# Reading a minibinder interface on a NUDIX hydrolase

The target is a NUDIX hydrolase from Streptococcus suis, possibly a single domain of the protein. Its site consists mostly of β-strands, with contributions from loops and a helix.

Target sequence: MDFRTRVDNQIFGVRATALIIKDGKIFLTKDSKGRYYTIGGAVEVNEVAADAVVREVKEELGIDSRVNQLAFVVENQFTHEGIDFHNIEFHFIVNPIGEIPEKMIEDNLK

Starting minibinder, 92 residues: MIDKLQIFWLDLKKRKKKKYYLAFIVYILYQSFSNGVKKKEKIKLEAELEKDKKTGKPRFRITFKSPSSTMRNRFYSVDEEVLKEAAKEFKE

Backbone model:
């Protein structure tokens, strides 16, 4: 269960993302519309954010990893369809343990 | 759709520089905001280096505004130089 709650028209949530760097490159995911995102997701209830990011890396890449350090916390507030979102996002620098599959497509964002 | 079918590498010319990670996260946040606003709405960016009134610690705020929506993003880091550089970079 995600660490998220709703009070009236407000939704509060916590997310954790992984900044994984290898050979001068950063890992991303790409949605069906070609948009790029960092690896990550919602922190669960009773879950430490650093553990959440390790879990998300395992789910998405199938590898174990460890948090190197916290790069940023981003506090995000926006309104969508009359709902006020207020999110806390942890952005960790994460080191993979083991090999990352090299069968990945690389795009330039320029 | 929950598909994370593809994993991609993005080339970072200056490895281990937190300012480039910050700039990338700003791009991701902008992309998310842009996708949620109505087509053809103009988006304004406002950037500021804020100072916490209790601790004096800096934080970088970047706000995306359109006629219909506003998204406020505050970056906190123990590396205060990165936040100061971001404020300069995005004030243009």
């Amino acid at each position: 269960m995600d660490f998220r709650t709703r009070v009236d028209n407000q939704i509060f949530g916590v997310r954790a993302t992984a900044l994984i760097i290898k050979d001068g490159k950063i890992f991303l995911t790409k949605d069906s519309k070609g948009r790029y995102y960092t690896i990550g997701g919602a922190v669960e209830v009773n879950e430490v954010a650093a553990d959440a990011v390790v879990r998300e890396v395992k789910e998405e890449l199938g590898i174990d990893s460890r948090v190197n350090q916290l790069a940023f916390v981003v506090e995000n507030q926006f309104t969508h369809e009359g709902i006020d979102f207020h999110n806390i996002e942890f952005h960790f620098i994460v080191n993979p343990i083991g090999e990352i599959p090299e069968k990945m497509i690389e795009d330039n964002l320029k | 759709m929950i598909d994370k079918l593809q994993i991609f590498w993005l080339d970072l010319k200056k490895r281990k520089k937190k300012k480039y990670y910050l700039a990338f996260i700003v791009y991701i946040l902008y992309q998310s905001f842009s996708n949620g606003v109505k087509k053809k709405e103009k988006i304004k960016l406002e950037a500021e280096l804020e100072k916490d009134k209790k601790t004096g610690k800096p934080r970088f705020r970047i706000t995306f505004k359109s006629p219909s929506s506003t998204m406020r993003n505050r970056f906190y880091s123990v590396d205060e130089e990165v936040l100061k550089e971001a404020a300069k970079e995005f004030k243009e």

Every structure here, and every verdict on whether binding rises, falls or holds, is computed rather than measured.

The binder's first strand pairs with the target backbone around Ile26 to Lys30, and its fourth strand with target Val73 to Gln77. Its first helix lies against target residues including Leu19, Tyr36 and Phe72. Each trial is compared with the parent sequence, meaning the best design so far, and substitutions carry forward only when they improve on it.

## Trial 1: Asp11Tyr and Leu29Asp

Binder Asp11, in the first strand, grazes target Gly24 and Lys25. Leu29, in the binder's first helix, lightly touches target Val74, Asn76 and Glu89. What do Asp11Tyr and Leu29Asp do together?

Prediction: The modelled interface deteriorates sharply. The binder cannot be placed reliably, so its new contacts are unknown. A carboxylate beside the target's nonpolar Val74 and acidic Glu89 is a plausible cause, but the two substitutions are not separated.

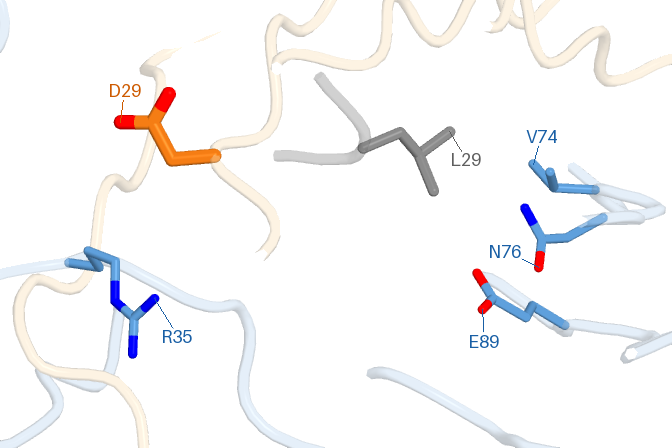
Leu29Asp is overlaid on the parent pose near target Arg35, Val74, Asn76 and Glu89, with the old side chain gray, the new one orange and target residues blue. Only one of the repeated predictions is pictured each time, with dashes for its possible hydrogen bonds; a bond that most other predictions lack is treated as absent in the text.

## Trial 2: Phe8Tyr and Trp9Met

In the binder's first strand, Phe8 rests against target Lys30, Tyr36 and Ile105, while Trp9 spans target Lys22, Lys25, Ile26, Phe27, Ile100 and Met104. How do Phe8Tyr and Trp9Met fare?

Prediction: The pair is predicted to be tolerated, with no gain. Tyr8 keeps the backbone hydrogen bond to target Leu28 and the packing against Tyr36. Met9 touches target Lys25, Phe27 and Ile105 and pairs with the Glu106 backbone. Preserved strand pairing may make up for the reduced packing.

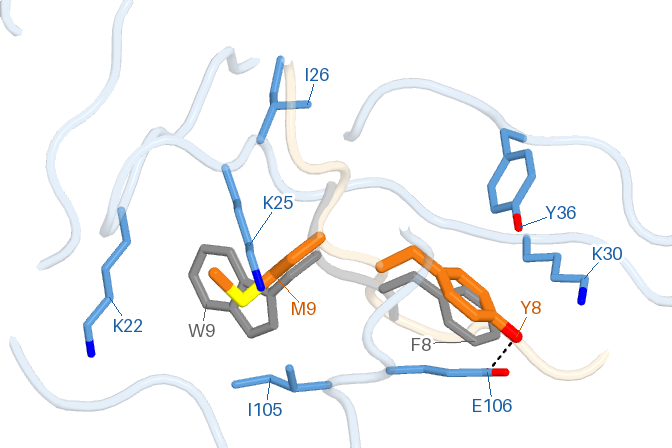
Phe8Tyr and Trp9Met appear with target Lys22, Lys25, Ile26, Lys30, Tyr36, Ile105 and Glu106.

## Trial 3: Ile25His

From the first helix, binder Ile25 presses against target Leu19 and His91. What follows from Ile25His?

Prediction: By the model, this variant is far less likely to bind. No dependable arrangement of the complex emerges. Histidine probably brings polar ring atoms into a spot suited to branched hydrocarbon, where they may lack hydrogen-bond partners.

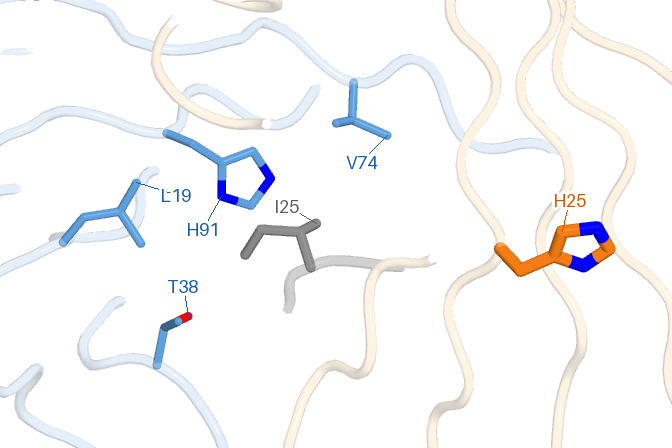
Ile25His is overlaid on the parent pose beside target Leu19, Thr38, Val74 and His91.

## Trial 4: Trp9Met and Arg15Thr

Binder Trp9 covers the broad patch around target Phe27, whereas the binder's loop residue Arg15 has no lasting target contact. What is the effect of Trp9Met with Arg15Thr?

Prediction: The modelled interface holds about level. Met9 reaches only target Lys25 and Phe27, and its strand neighbours lose some packing. As in trial 2, a flexible nonpolar side chain seems able to stand in for the large ring.

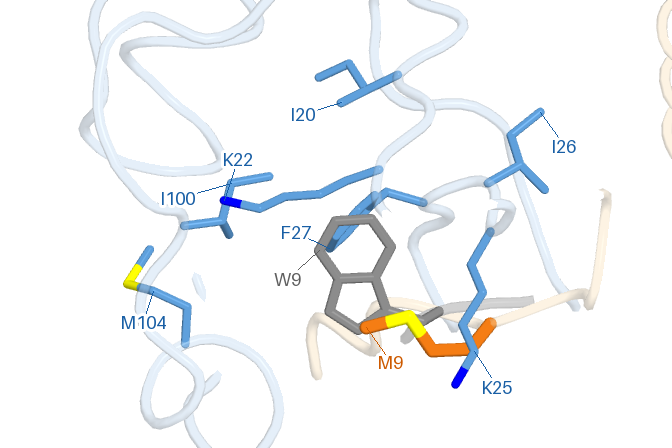
Trp9Met is shown among target Ile20, Lys22, Lys25, Ile26, Phe27, Ile100 and Met104.

## Trial 5: Phe75His

Binder Phe75, in the fourth strand, lies against target Phe72 and Val74. How does the design respond to Phe75His?

Prediction: The substitution is predicted to be severely damaging, leaving the binder's position uncertain. Histidine is also aromatic, but it is smaller and more polar, which suggests that this patch needs hydrophobic surface as well as a flat shape.

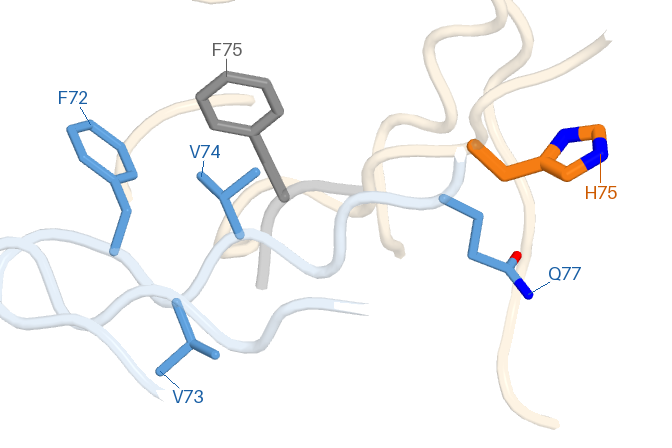
Phe75His is overlaid on the parent pose with target Phe72, Val73, Val74 and Gln77.

## Trial 6: Arg74Tyr

In the same strand, binder Arg74 pairs with the backbone of target Glu75 and hydrogen-bonds to Gln77. What does Arg74Tyr change?

Prediction: The variant is about as likely to bind as the parent sequence, by the model. Tyr74 keeps the backbone pairing and trades the bond to target Gln77 for packing against Glu75. Binder Met71 and Asn73 gain contact with target Asn76 while the first strand loses some packing, so gains and losses may cancel.

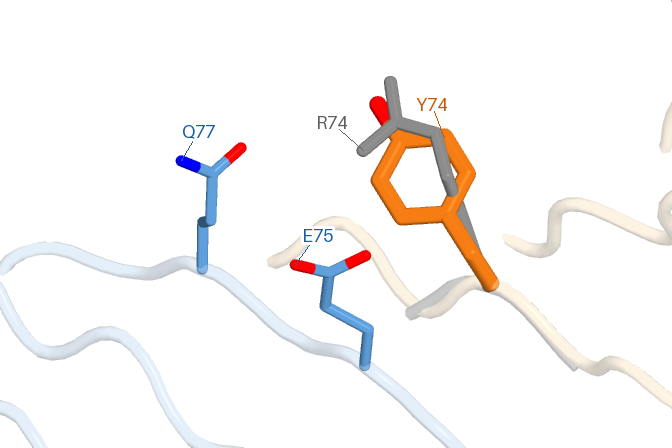
Arg74Tyr appears beside target Glu75 and Gln77.

## Trial 7: Met71Leu and Tyr76Phe

Also in the fourth strand, binder Met71 touches target Phe78. Binder Tyr76 pairs with and leans on target Val73, and hydrogen-bonds to Glu75. What comes of Met71Leu with Tyr76Phe?

Prediction: The modelled interface deteriorates greatly, and no trustworthy placement remains. Phenylalanine lacks the hydroxyl that probably bonds to target Glu75, while branched leucine may fit target Phe78 less well. Either substitution, or both, could be responsible.

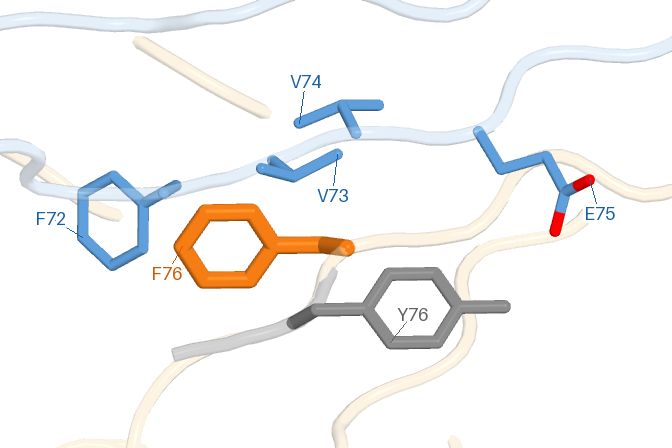
Tyr76Phe is overlaid on the parent pose near target Phe72, Val73, Val74 and Glu75.

## Trial 8: Tyr21Met

Binder Tyr21, in the first helix, sits against target Leu19, Ile21 and Ile93. How does Tyr21Met fare?

Prediction: The modelled interface improves, and Tyr21Met enters the parent sequence. Met21 keeps those partners and also reaches target Ile26, although the first strand gives up some packing. A flexible side chain without a hydroxyl probably settles more easily into this aliphatic patch.

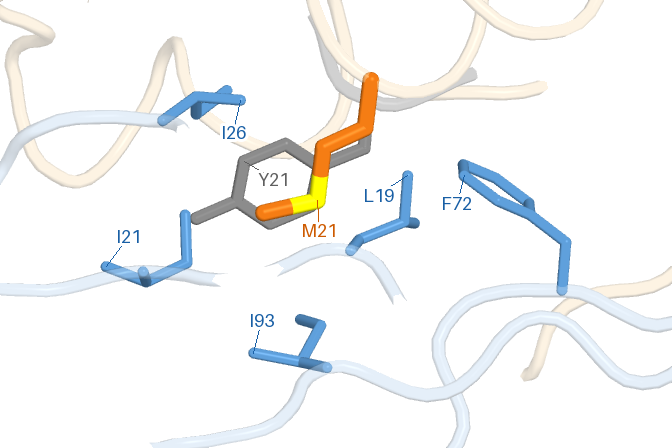
Tyr21Met is shown with target Leu19, Ile21, Ile26, Phe72 and Ile93.

## Trial 9: Lys4Arg

Early in the first strand, binder Lys4 only brushes target Lys30, Asp31 and Ser32. What does Lys4Arg do?

Prediction: It is predicted to be tolerated and is not retained. Arg4 just grazes target Lys30, and binder Leu10 regains contact with target Ile26. Exchanging positive side chains at such a loosely engaged position probably alters little.

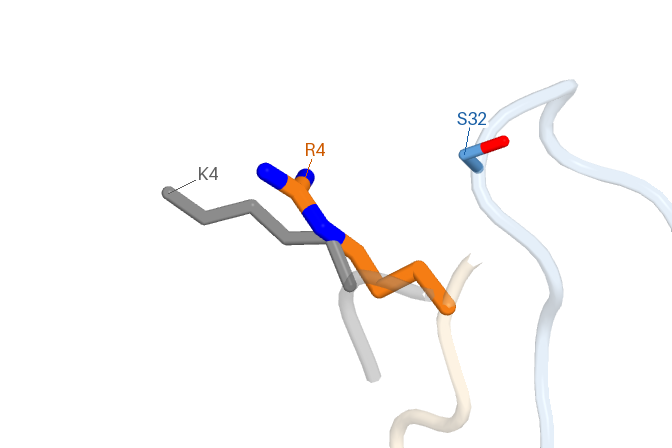
Lys4Arg appears near target Ser32.

## Trial 10: Ile7Tyr

In the current parent sequence, first-strand Ile7 rests on target Phe27. What is the effect of Ile7Tyr?

Prediction: By the model, the likelihood of binding is essentially unchanged. Tyr7 keeps target Phe27 and adds Thr29, Leu61, Met104 and Ile105. There appears to be room for a larger residue, but the extra contact brings no evident benefit.

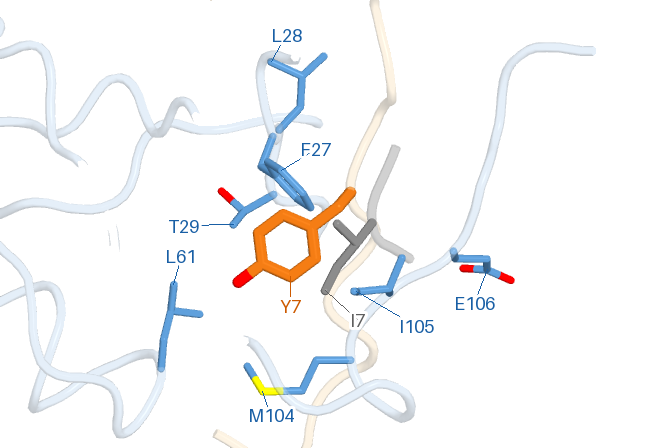
Ile7Tyr is shown among target Phe27, Thr29, Leu61, Met104, Ile105 and Glu106.

## Trial 11: Gln6Glu and Ile7Lys

Binder Gln6 pairs with the backbone of target Lys30, and its neighbour Ile7 touches target Phe27. What do Gln6Glu and Ile7Lys do together?

Prediction: The pair is predicted to be advantageous, and both join Met21 in the parent sequence. Glu6 keeps the backbone pairing and forms a salt bridge with target Lys103. Lys7 lies along target Phe27, Thr29, Leu61 and Met104, hydrogen-bonds to the backbones of Glu60 and Met104, and forms a salt bridge with Glu106. The binder's N-terminal residues also engage target Ile105, Asp107 and Asn108.

Complementary charges probably help secure this stretch of the target, with lysine's hydrocarbon stem supplying packing too. Neither substitution is tested alone, so the credit belongs to the pair.

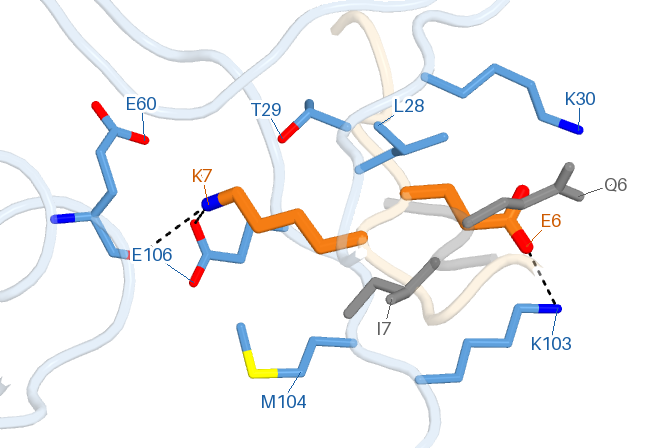
Gln6Glu and Ile7Lys appear with target Thr29, Lys30, Glu60, Lys103, Met104 and Glu106, with the old binder overlaid on the new pose.

## Trial 12: Phe33Ala

Binder Phe33, in the first helix, makes no persistent contact with the target. What follows from Phe33Ala?

Prediction: The variant is much less likely to bind, by the model. Ala33 has no stable target partner either, but contacts vanish elsewhere, including the hydrogen bonds from binder Lys7 to target Glu60 and from binder Lys18 to target Gln69. The ring may support the binder's own fold.

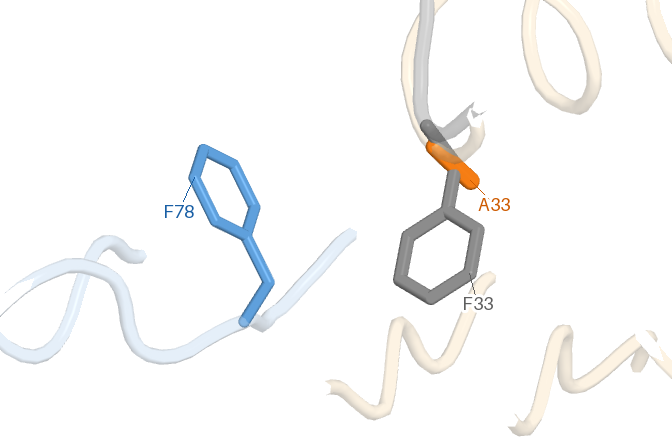
Phe33Ala is shown with target Phe78.

## Trial 13: Leu29Met

Binder Leu29 skims target Val74, Asn76 and Glu89 from the first helix. How does the design respond to Leu29Met?

Prediction: The modelled interface deteriorates. Met29 settles against target Val74, and binder Thr70 and Asn73 gain hydrogen bonds to the target. However, binder Leu5 loses target Asn108, and binder Lys7 loses its bond to target Glu60. The longer side chain may tighten one region at another's expense.

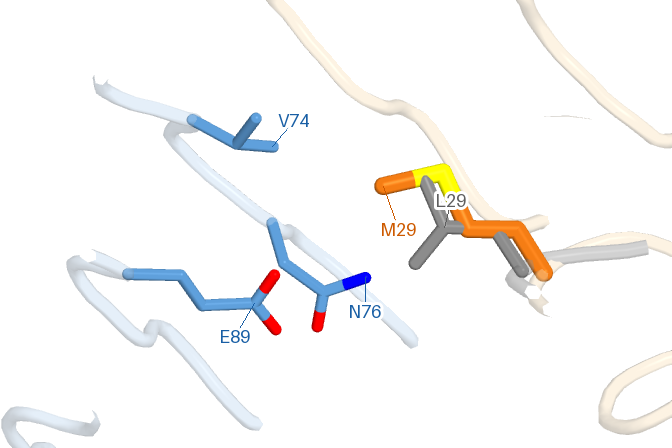
Leu29Met appears beside target Val74, Asn76 and Glu89.

## Trial 14: Met1Ser

Met1, in the loop at the binder's N-terminus, has no consistent target partner. What does Met1Ser change?

Prediction: The substitution is predicted to be damaging. Ser1 is similarly unengaged, and the contacts offer no explanation for the result.

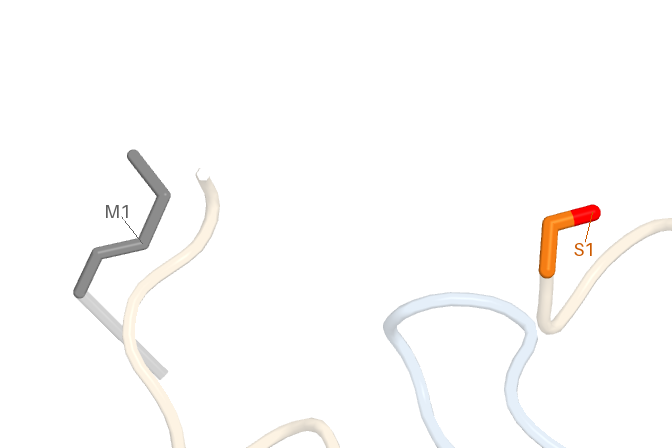
Met1Ser is shown with the old binder overlaid on the new pose and no target residue close enough to draw.

## Trial 15: Asp3Asn and Leu29Met

The binder's loop residue Asp3 hydrogen-bonds to target Ser32 and pairs with the Asn108 backbone. Binder Leu29 lightly touches the area around target Val74. What comes of Asp3Asn with Leu29Met?

Prediction: Binding becomes less likely, by the model. The binder shifts, Asn3 loses its hold, and neighbouring residues shed contacts. Met29 again meets target Val74. Because Leu29Met is unfavorable alone, the decline cannot be assigned to Asp3Asn.

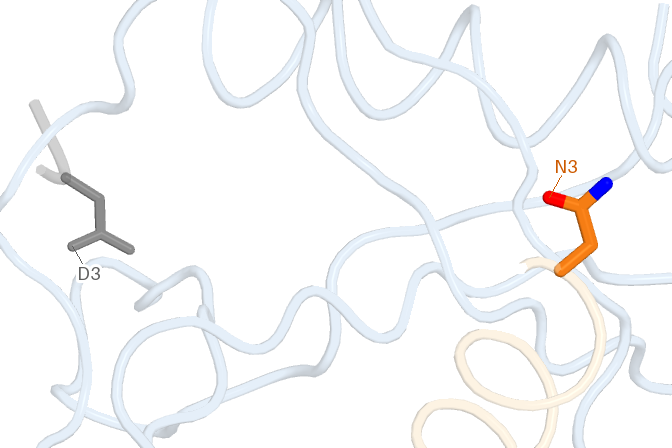
Asp3Asn is shown with the old binder overlaid on the new pose and no target residue within drawing range.

## Trial 16: Phe8Tyr and Arg74Tyr

Binder Phe8 now nestles against target Leu28, Lys30 and Tyr36, while binder Arg74 bonds to target Glu75 and Gln77. How do Phe8Tyr and Arg74Tyr fare together?

Prediction: The modelled interface deteriorates severely. Both positions keep their backbone pairing, but Tyr8 exchanges target Tyr36 for Lys103, and Tyr74 leans on target Glu75 without the Gln77 bond. Each substitution appears in a tolerated variant of the starting design, so the combination or the changed background may matter. Tyr8 might now crowd target Lys103, the partner of binder Glu6.

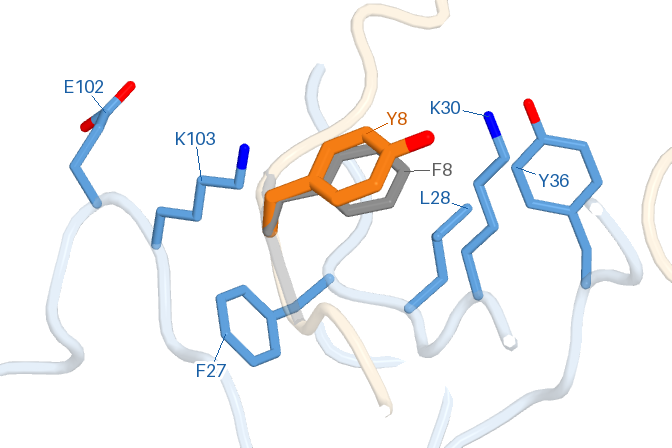
Phe8Tyr appears among target Phe27, Leu28, Lys30, Tyr36, Glu102 and Lys103.

## Trial 17: Phe8Thr

Binder Phe8 combines backbone pairing to target Leu28 with packing against Leu28, Lys30 and Tyr36. What is the effect of Phe8Thr?

Prediction: This variant is less likely to bind, by the model. Thr8 keeps the backbone bond but loses the packing, and binder Leu10 picks up contact with target Tyr36. Threonine generally suits strands, yet it is probably too small to replace this ring.

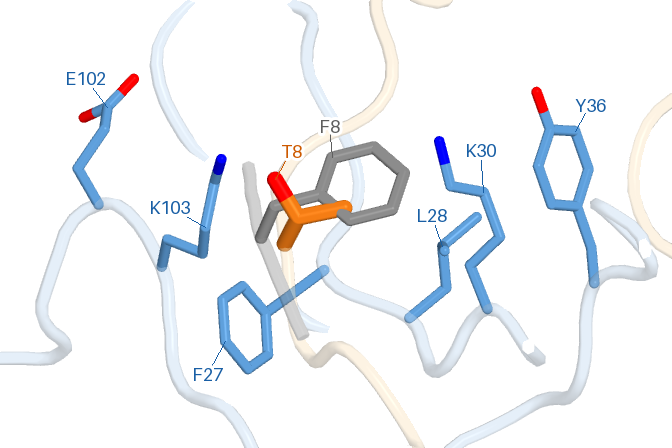
Phe8Thr is shown with target Phe27, Leu28, Lys30, Tyr36, Glu102 and Lys103.

## Trial 18: Tyr76Leu

In the fourth strand, binder Tyr76 pairs with and rests on target Val73 while hydrogen-bonding to Glu75. What does Tyr76Leu do?

Prediction: It is predicted to be highly damaging. Leu76 retains target Val73 and touches Glu75, but the hydrogen bond to Glu75 is gone. The binder shifts, and its Ile2 and Asp3 lose contacts. Together with trial 7, this suggests that the tyrosine hydroxyl matters, although leucine also removes the ring.

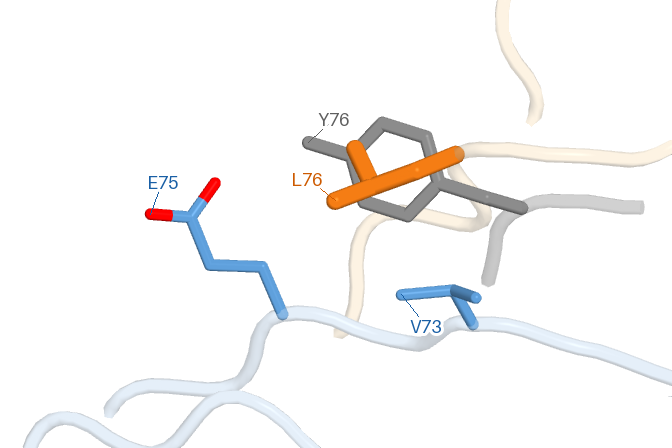
Tyr76Leu appears beside target Val73 and Glu75.

## The resulting design

The best design comes from trial 11 and carries Gln6Glu, Ile7Lys and Tyr21Met. By the model, it is far more likely to bind than the starting design, and its interface is predicted with confidence.

Final sequence: MIDKLEKFWLDLKKRKKKKYMLAFIVYILYQSFSNGVKKKEKIKLEAELEKDKKTGKPRFRITFKSPSSTMRNRFYSVDEEVLKEAAKEFKE

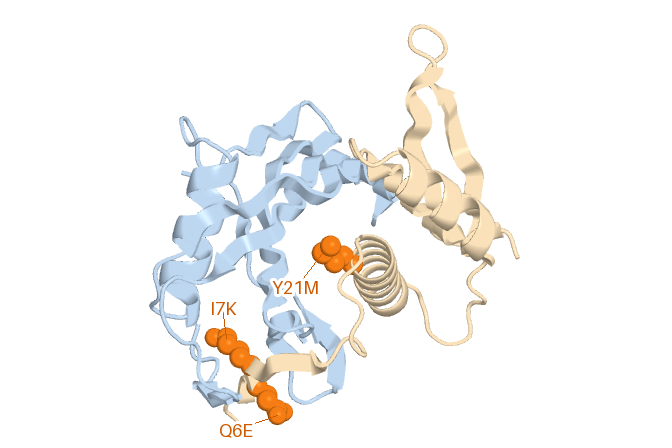
The whole final complex has the target in pale blue and the binder in pale orange, with the side chains from Gln6Glu, Ile7Lys and Tyr21Met as orange spheres.

## What this target wants from a binder

The predictions favor backbone pairing along both binder strands, supported by a nonpolar helix face. In the first strand, they favor Glu6 and Lys7 together, opposite target Lys103 and Glu106, and Phe8 against target Leu28 and Tyr36. Binder positions 4 and 9 appear more forgiving, accepting arginine and methionine respectively in the backgrounds tried.

On the helix, the predictions favor flexible, nonpolar Met21 against target Leu19, Ile21 and Ile93, along with binder Ile25 and Leu29. In the fourth strand, they favor hydrophobic Phe75 against target Phe72 and Val74, and Tyr76 with its hydrogen bond to target Glu75.

The model argues against histidine at binder positions 25 and 75, threonine at 8, methionine at 29, leucine at 76, and tyrosines at 8 and 74 together. It also favors keeping binder Met1 and Phe33, even though neither has a lasting contact with the target.